Side-chain substitutions in a minibinder against an FeS cluster biogenesis domain

The target is a bacterial protein containing an FeS cluster biogenesis domain. Its binding site consists mainly of β-strands and adjoining loops, which present exposed backbone, hydrophobic side chains and several charges.

Target sequence: MSIEEVEKQIQVINTYLSKCLWMDFEFIRMDGGDIVIAGRIDTSYDEFAINIEFGTPFYISSLLSWHLDDSKLFIKLIVGEEKQKIDDEYQIEKGNYIFTINAEGFGTAPIVIASKNIKVEIVNQNPF

Starting minibinder, 93 residues: SAARSYFGDAFRPILAIAEATVERLAREGADDEVVIETPQGYRLTFRFDPDADPEAGLLHMLRRRDGSQAPPELIVPALGRAYRVEIVPADEQ

Modelled complex:
């Protein structure tokens, strides 16, 4: 997956979530082929509004569930020297992209995911 | 294959069982290792972790160098305690 394709997925995610006041996130699938994080408008709803798939995940350090922090970008692609520091710290294999995810109540992003692919599915186009 | 699914769609039911079990263990103040099997065919091993953050649940996973996936590590908090939960298929051979 090219970096340009990754950047497009991140832009879709951040654009969608910037319009949301409330979103609760959790992991809904985890295996050797992918990891899926899903957001719902509130915990009383059974249906998810957004699904984010991380393909061929190498490393995850994450909260089990969290609330959207609408004051920050939800997800960032980490590049350059910052990427190198994270690669070295967690011994992340070359060929992985590194993502950080912000969560309400944290001054710095508490979630780090390394994977080869990212794909968003927006299920609810109008979260309000 | 190295891309074999460990949990697939069973992850959410297994996590719910793990959270309910940790709440019970924490209410009892249990320090000993506990092992259960789930209807989905997984074995869960619970160990009290006095050094873990009792306020935050954590998921940690690292792919091994040979391309296999190590079992995910969960830290599940309840009632001021936190438990490390190992999840593996109950099958052996």
């Amino acid at each position: 997956m090219s970096i340009e394709e990754v950047e497009k997925q991140i832009q879709v995610i951040n654009t969608y979530l910037s319009k949301c006041l409330w979103m609760d996130f959790e992991f809904i699938r985890m295996d050797g082929g992918d990891i899926v994080i899903a957001g719902r408008i509130d915990t009383s709803y059974d249906e998810f509004a957004i699904n984010i798939e991380f393909g061929t995940p190498f490393y995850i350090s994450s909260l089990l569930s969290w609330h959207l922090d609408d004051s920050k970008l939800f997800i960032k692609l980490i590049v350059g020297e910052e990427k190198q520091k994270i690669d070295d710290e967690y011994q992340i294999e070359k060929g992985n992209y590194i993502f950080t995810i912000n969560a309400e109540g944290f001054g710095t992003a508490p979630i780090v995911i390394a994977s080869k692919n990212i794909k968003v599915e927006i299920v609810n186009q109008n979260p309000f | 294959s190295a891309a074999r699914s460990y949990f697939g769609d069973a992850f959410r039911p297994i996590l719910a069982i793990a959270e309910a079990t940790v709440e019970r263990l924490a209410r009892e103040g249990a320090d000993d290792e506990v092992v259960i099997e789930t209807p989905q065919g997984y074995r869960l091993t619970f160990r009290f972790d006095p050094d873990a953050d009792p306020e935050a649940g954590l998921l940690h996973m690292l792919r091994r160098r040979d391309g296999s996936q190590a079992p995910p590590e969960l830290i599940v908090p309840a009632l001021g305690r936190a438990y490390r939960v190992e999840i593996v298929p109950a099958d052996e051979q």

In the starting model, binder strand 3 pairs with the target segment from F58 to L64, while helix 1 and the preceding loop face target E26 to D31. All structures and binding effects described here are computed, and none comes from experiment. Each mutant is built from and compared with the reference, the best design up to that point.

1. L to D at position 59, in strand 3, is predicted to be damaging. The leucine lies against target F27, M30 and I60 and shares a backbone hydrogen bond with S62, whereas the mutant cannot be placed reliably on the target. Burying a carboxylate in this hydrophobic patch is probably too costly.

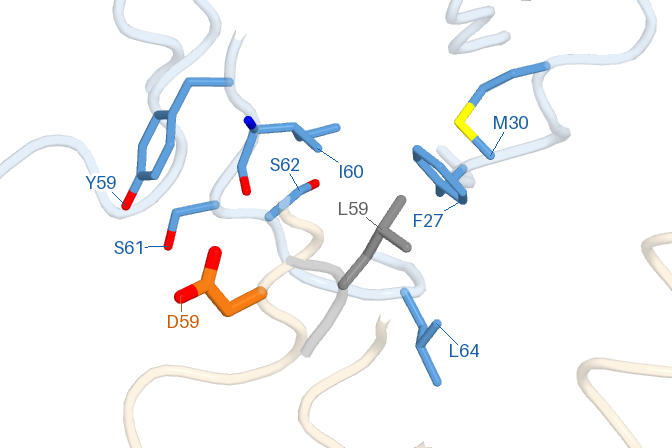
L to D at position 59, with the old side chain in gray, the new one in orange, and target residues including F27, M30 and I60 in blue. Here and below, any dashes link polar atoms that lie close in one sampled model; some don't hold up in repeat predictions, and the text doesn't count them.

2. With R to D at position 63, also in strand 3, computed binding goes down. The arginine rests against target F58, pairs with its backbone and hydrogen-bonds to the backbone of P57. The mutant has no dependable pose, but a short acid seems unlikely to replace a long hydrogen-bond donor.

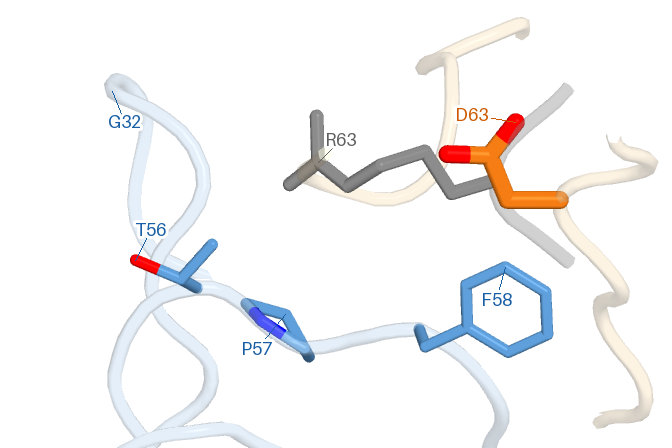
R to D at position 63, beside target P57 and F58.

3. The mutant with L to R at position 62 is predicted to bind much more tightly and becomes the reference. Leucine at this strand 3 position contacts target F58 and Y59. Arginine keeps the Y59 contact and hydrogen-bonds to the backbone of target Y90 and Q91, while binder D9 gains a salt bridge with target R29. Arginine probably fits because its aliphatic stem can cover the ring while its tip reaches backbone carbonyls.

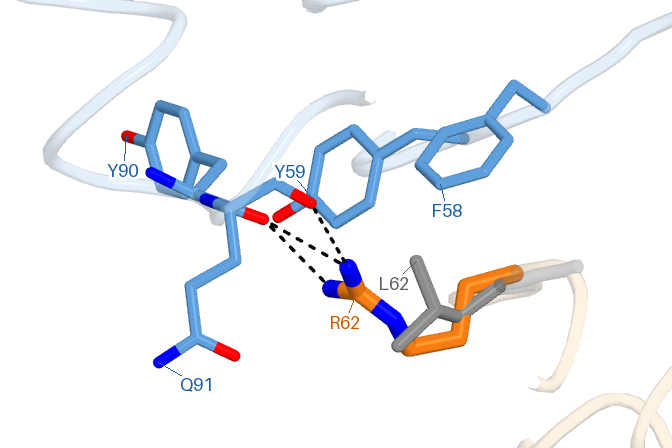
L to R at position 62, with target F58, Y59, Y90 and Q91.

4. R to S at position 4 is predicted to be tolerated, and the reference stands. This loop residue loses a backbone hydrogen bond with target G32, and serine only grazes D31 and G32, suggesting that the bond contributes little.

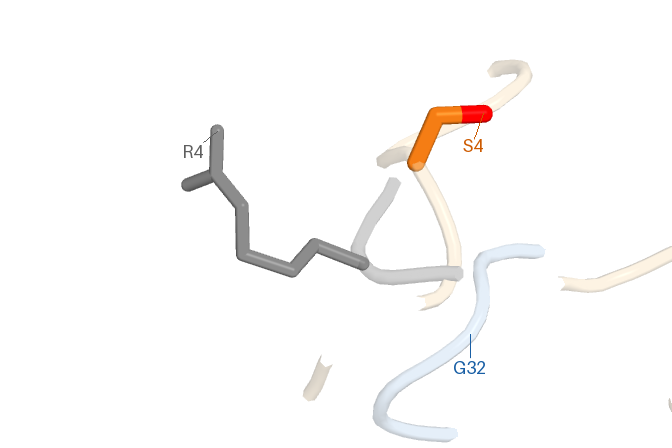
R to S at position 4, near target G32.

5. Computed binding goes down with Q to K at position 69. The glutamine, in a loop, hydrogen-bonds to the backbone of target G32, whereas lysine merely lies against that residue. The substitution may bring a charge to the interface without a partner to compensate for lost hydration.

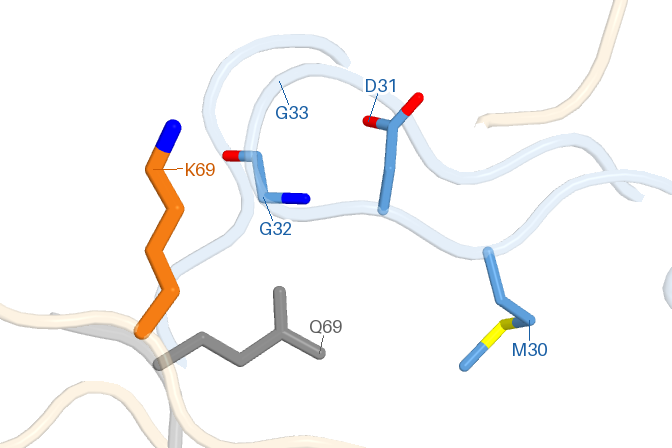
Q to K at position 69, beside target D31 and G32.

6. R to E at position 63 gives a mutant predicted to bind more weakly. Glutamate retains both the packing and the backbone pairing with target F58, but loses the hydrogen bonds to the backbone of G32 and P57. Binder F7 also loses its backbone bond with target M30. The results for both acids suggest that this position needs a donor for nearby carbonyls.

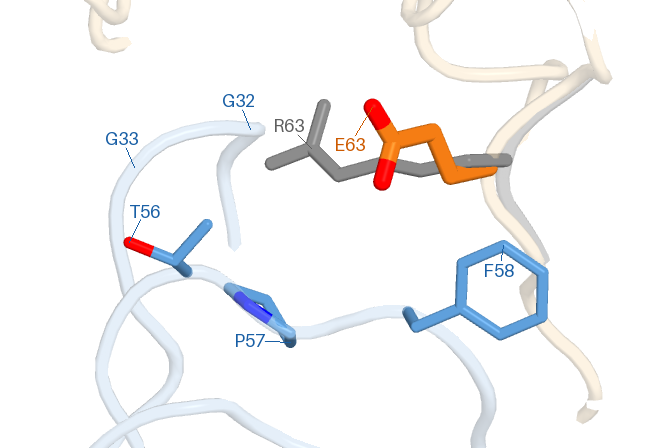
R to E at position 63, with target G32, P57 and F58.

7. Q to L at position 69 is predicted to be advantageous and is carried forward. Leucine exchanges the hydrogen bond to target G32 for packing against D31 and G32. Binder M61 shifts its contact from target P57 to M30, which binder P72 no longer touches. Since lysine also gives up the hydrogen bond, the benefit plausibly comes from a compact, uncharged side chain and the repacking around it.

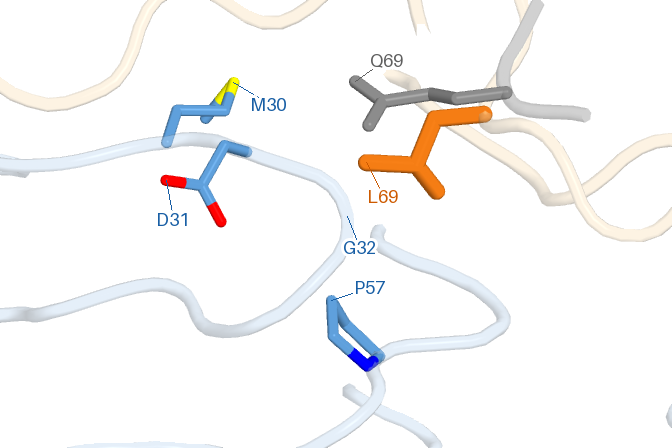
Q to L at position 69, with target M30, D31, G32 and P57.

8. V to A at position 76, in strand 4, lowers computed binding. Both residues make only marginal contact with target L64, so the interface does not explain the result. Valine generally favors β-strands more than alanine does, and may support the binder's own fold.

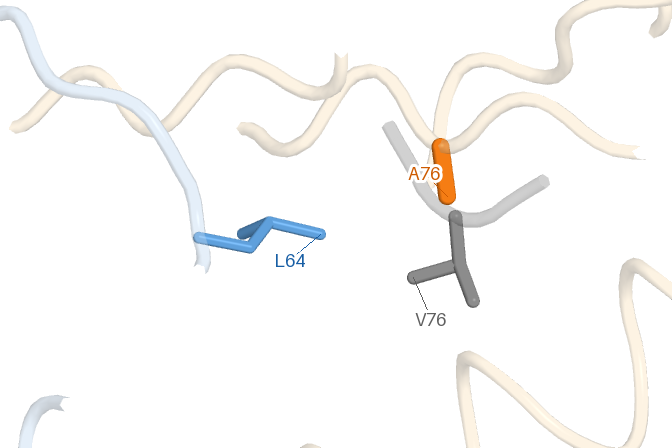
V to A at position 76, near target L64.

9. The mutant carrying L to Y at position 69 is predicted to bind more weakly. Tyrosine leaves target D31, lies against G32 and P57, and hydrogen-bonds to the backbone of both. Binder P72 regains target M30, but binder R63 loses its own bonds to G32 and P57. The larger side chain appears to compete with that arginine for the same partners.

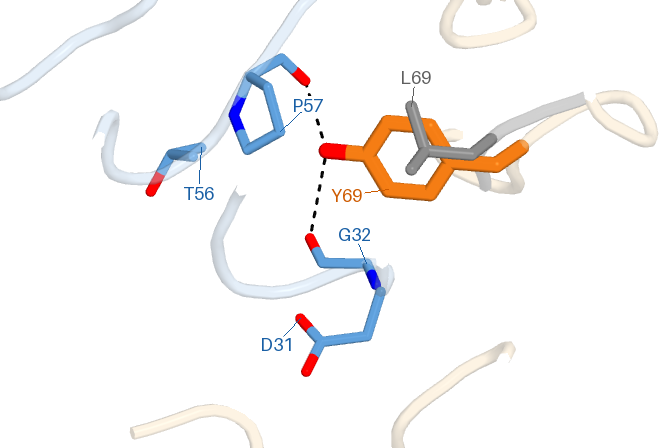
L to Y at position 69, beside target D31, G32 and P57.

10. Computed binding goes down sharply with G to M at position 8. The glycine, in the loop before helix 1, shares a backbone hydrogen bond with target M30, whereas methionine only brushes F27 and I28. Binder F7 also loses its backbone bond with M30, and binder R12 loses contact with target F48. Glycine probably permits a close approach or a loop shape that a large side chain prevents.

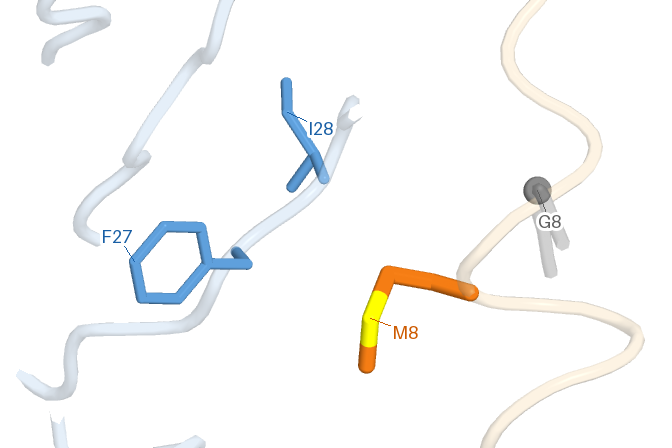
G to M at position 8, with the old binder superimposed on the new pose, near target F27 and I28.

11. F to Y at position 7 leaves computed binding about level and is not retained. Either ring in this loop contacts target M30. Tyrosine lacks the backbone hydrogen bond with that residue, a loss perhaps offset by renewed contact between binder P72 and M30.

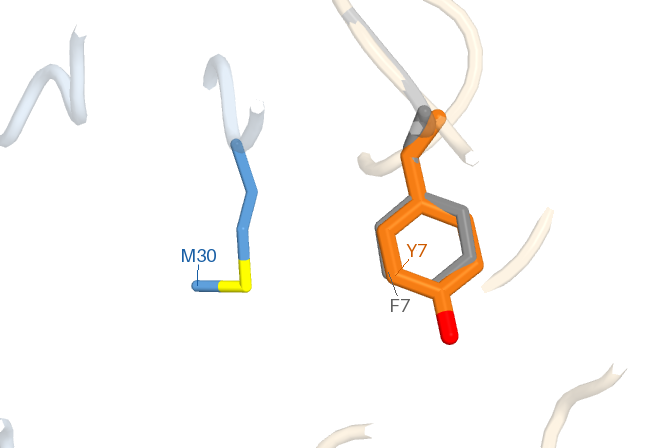
F to Y at position 7, beside target M30.

12. G to Y at position 8 is predicted to be damaging. Tyrosine makes only glancing contact with target M30 and D31, and binder positions 7 and 8 both lose their backbone bonds with M30, although binder L59 gains contact with target I60. The penalty is smaller than for methionine, but again suggests that the loop accommodates bulk poorly here.

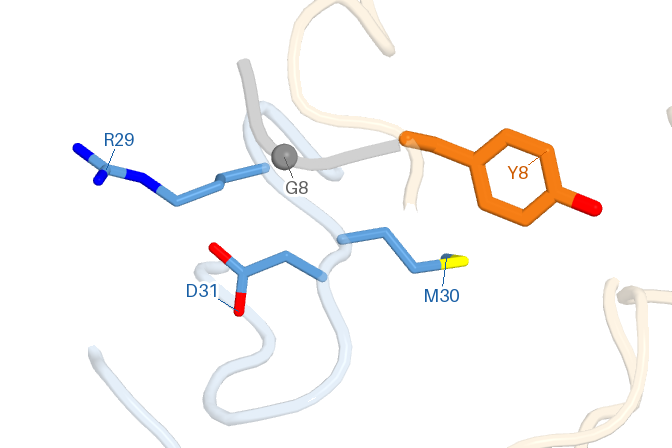
G to Y at position 8, with target R29, M30 and D31.

13. With F to N at position 11, in helix 1, the design is predicted to bind far more weakly. The phenylalanine sits against target F27 and M30, while asparagine makes no lasting contact. Binder G8 loses its backbone bond with M30, and binder R12 its packing against target I28 and F48. The ring therefore seems to anchor this whole region.

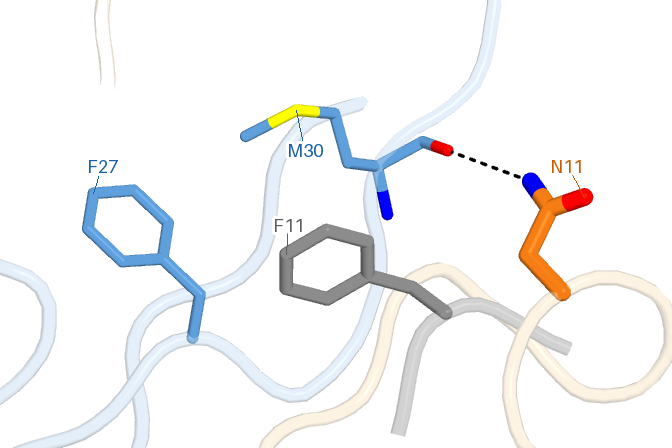
F to N at position 11, facing target F27 and M30.

14. L to I at position 74, in strand 4, is predicted to be neutral, so leucine stays. Isoleucine turns a faint contact with target L64 into closer packing, and binder P72 touches target M30 again. These additions apparently count for little.

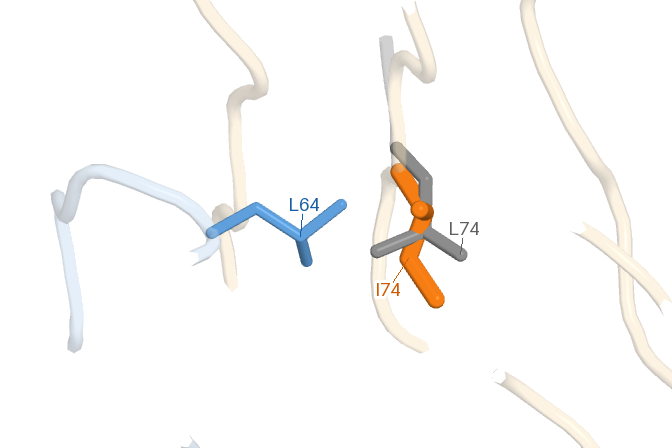
L to I at position 74, near target L64.

15. Computed binding is essentially unchanged by Y to F at position 6, and the reference is kept. Tyrosine in this loop skims target M30, D31 and G32, while phenylalanine settles against the last two. Binder L59 and P72 add contacts with target I60 and M30, respectively, without evident benefit.

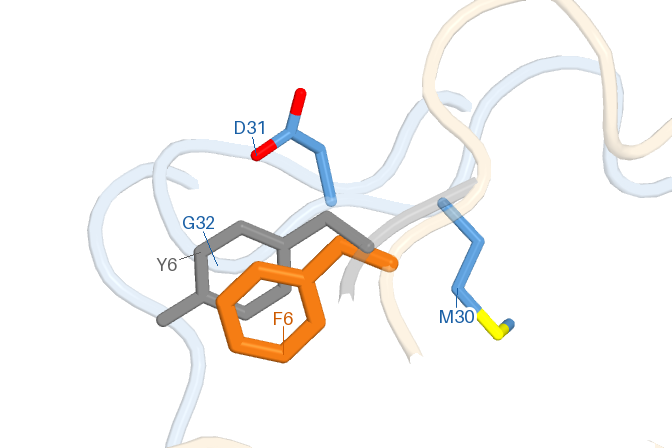
Y to F at position 6, with target M30, D31 and G32.

16. H to D at position 60, in strand 3, is predicted to be tolerated but is not adopted. Aspartate preserves the hydrogen bond to target S61 without the histidine's packing, and binder L59 trades target F27 for I60. Side chains alternate between the faces of a strand, which may explain why an acid is accepted here but not at position 59.

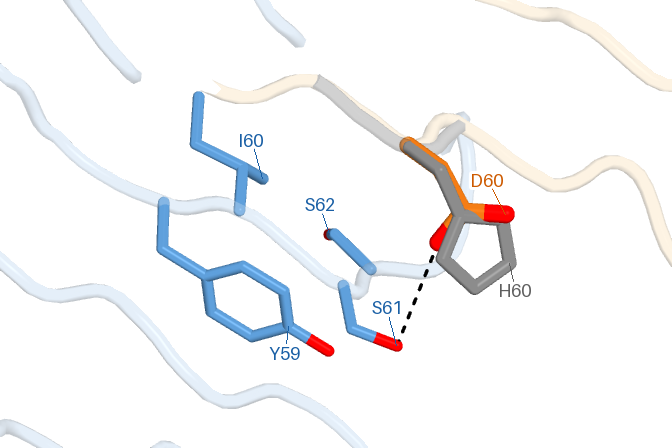
H to D at position 60, alongside target Y59 to S62.

17. D to N at position 9, in helix 1, has little effect on computed binding, and aspartate remains. The salt bridge with target R29 becomes a hydrogen bond, and binder L59 gains contact with target I60. A neutral polar partner for R29 appears sufficient.

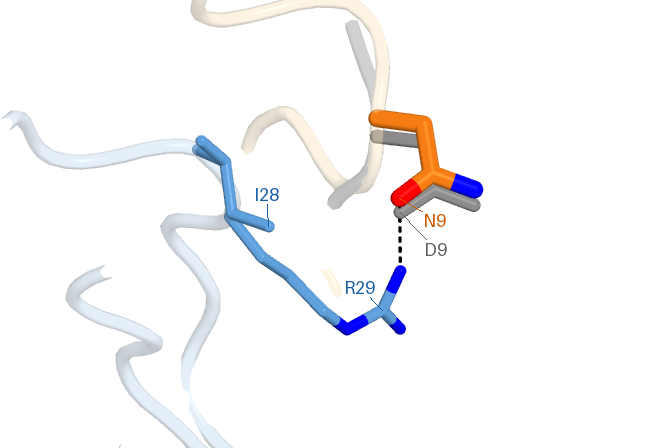
D to N at position 9, near target I28 and R29.

18. Computed binding goes up with Y to N at position 6, and this mutant becomes the reference. Like tyrosine, asparagine only skims target M30, D31 and G32. Binder L59 gains contact with target I60, but this also occurs in mutants that do not improve, so the contacts leave the gain unexplained.

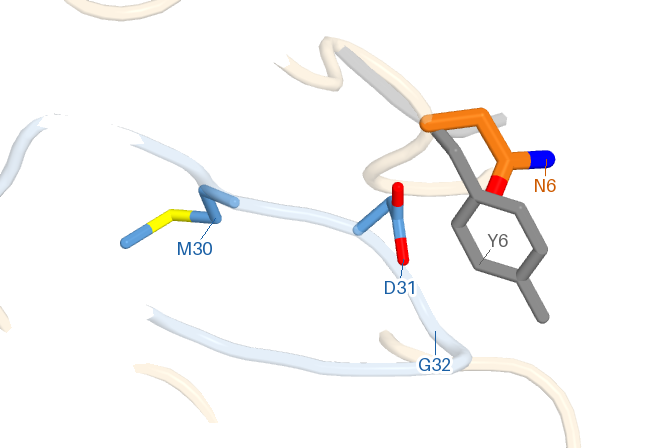
Y to N at position 6, with target M30, D31 and G32.

The best design of the series combines L to R at position 62, Q to L at position 69 and Y to N at position 6. Its interface is modelled with confidence, and it is predicted to bind much more tightly than the starting design.

Final sequence: SAARSNFGDAFRPILAIAEATVERLAREGADDEVVIETPQGYRLTFRFDPDADPEAGLLHMRRRRDGSLAPPELIVPALGRAYRVEIVPADEQ

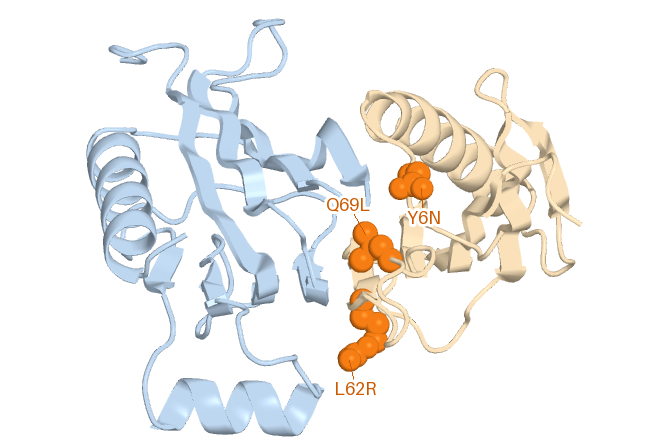
The final complex, with the target in pale blue, the binder in pale orange and the side chains that differ from the start as orange spheres.

The predictions favor a binder that pairs a strand with the backbone of target F58, I60, S62 and L64, and covers target F27, M30 and I60 with hydrophobic side chains, here F11, L59 and M61. They favor arginine at binder positions 62 and 63, where it reaches the backbone of target Y90 and Q91, and of G32 and P57, respectively. Glycine at position 8 appears to keep the loop bonded to target M30. Of the residues compared, leucine does best at position 69, asparagine at 6 and valine at 76, the last two for reasons the contacts do not reveal.

There is more latitude at binder position 7, where both rings serve, and at 9 and 60, where the alternatives keep a polar contact. The substitutions to avoid, according to the predictions, are an acid at 59 or 63, a bulky residue at 8, a small polar residue at 11, and lysine or tyrosine at 69.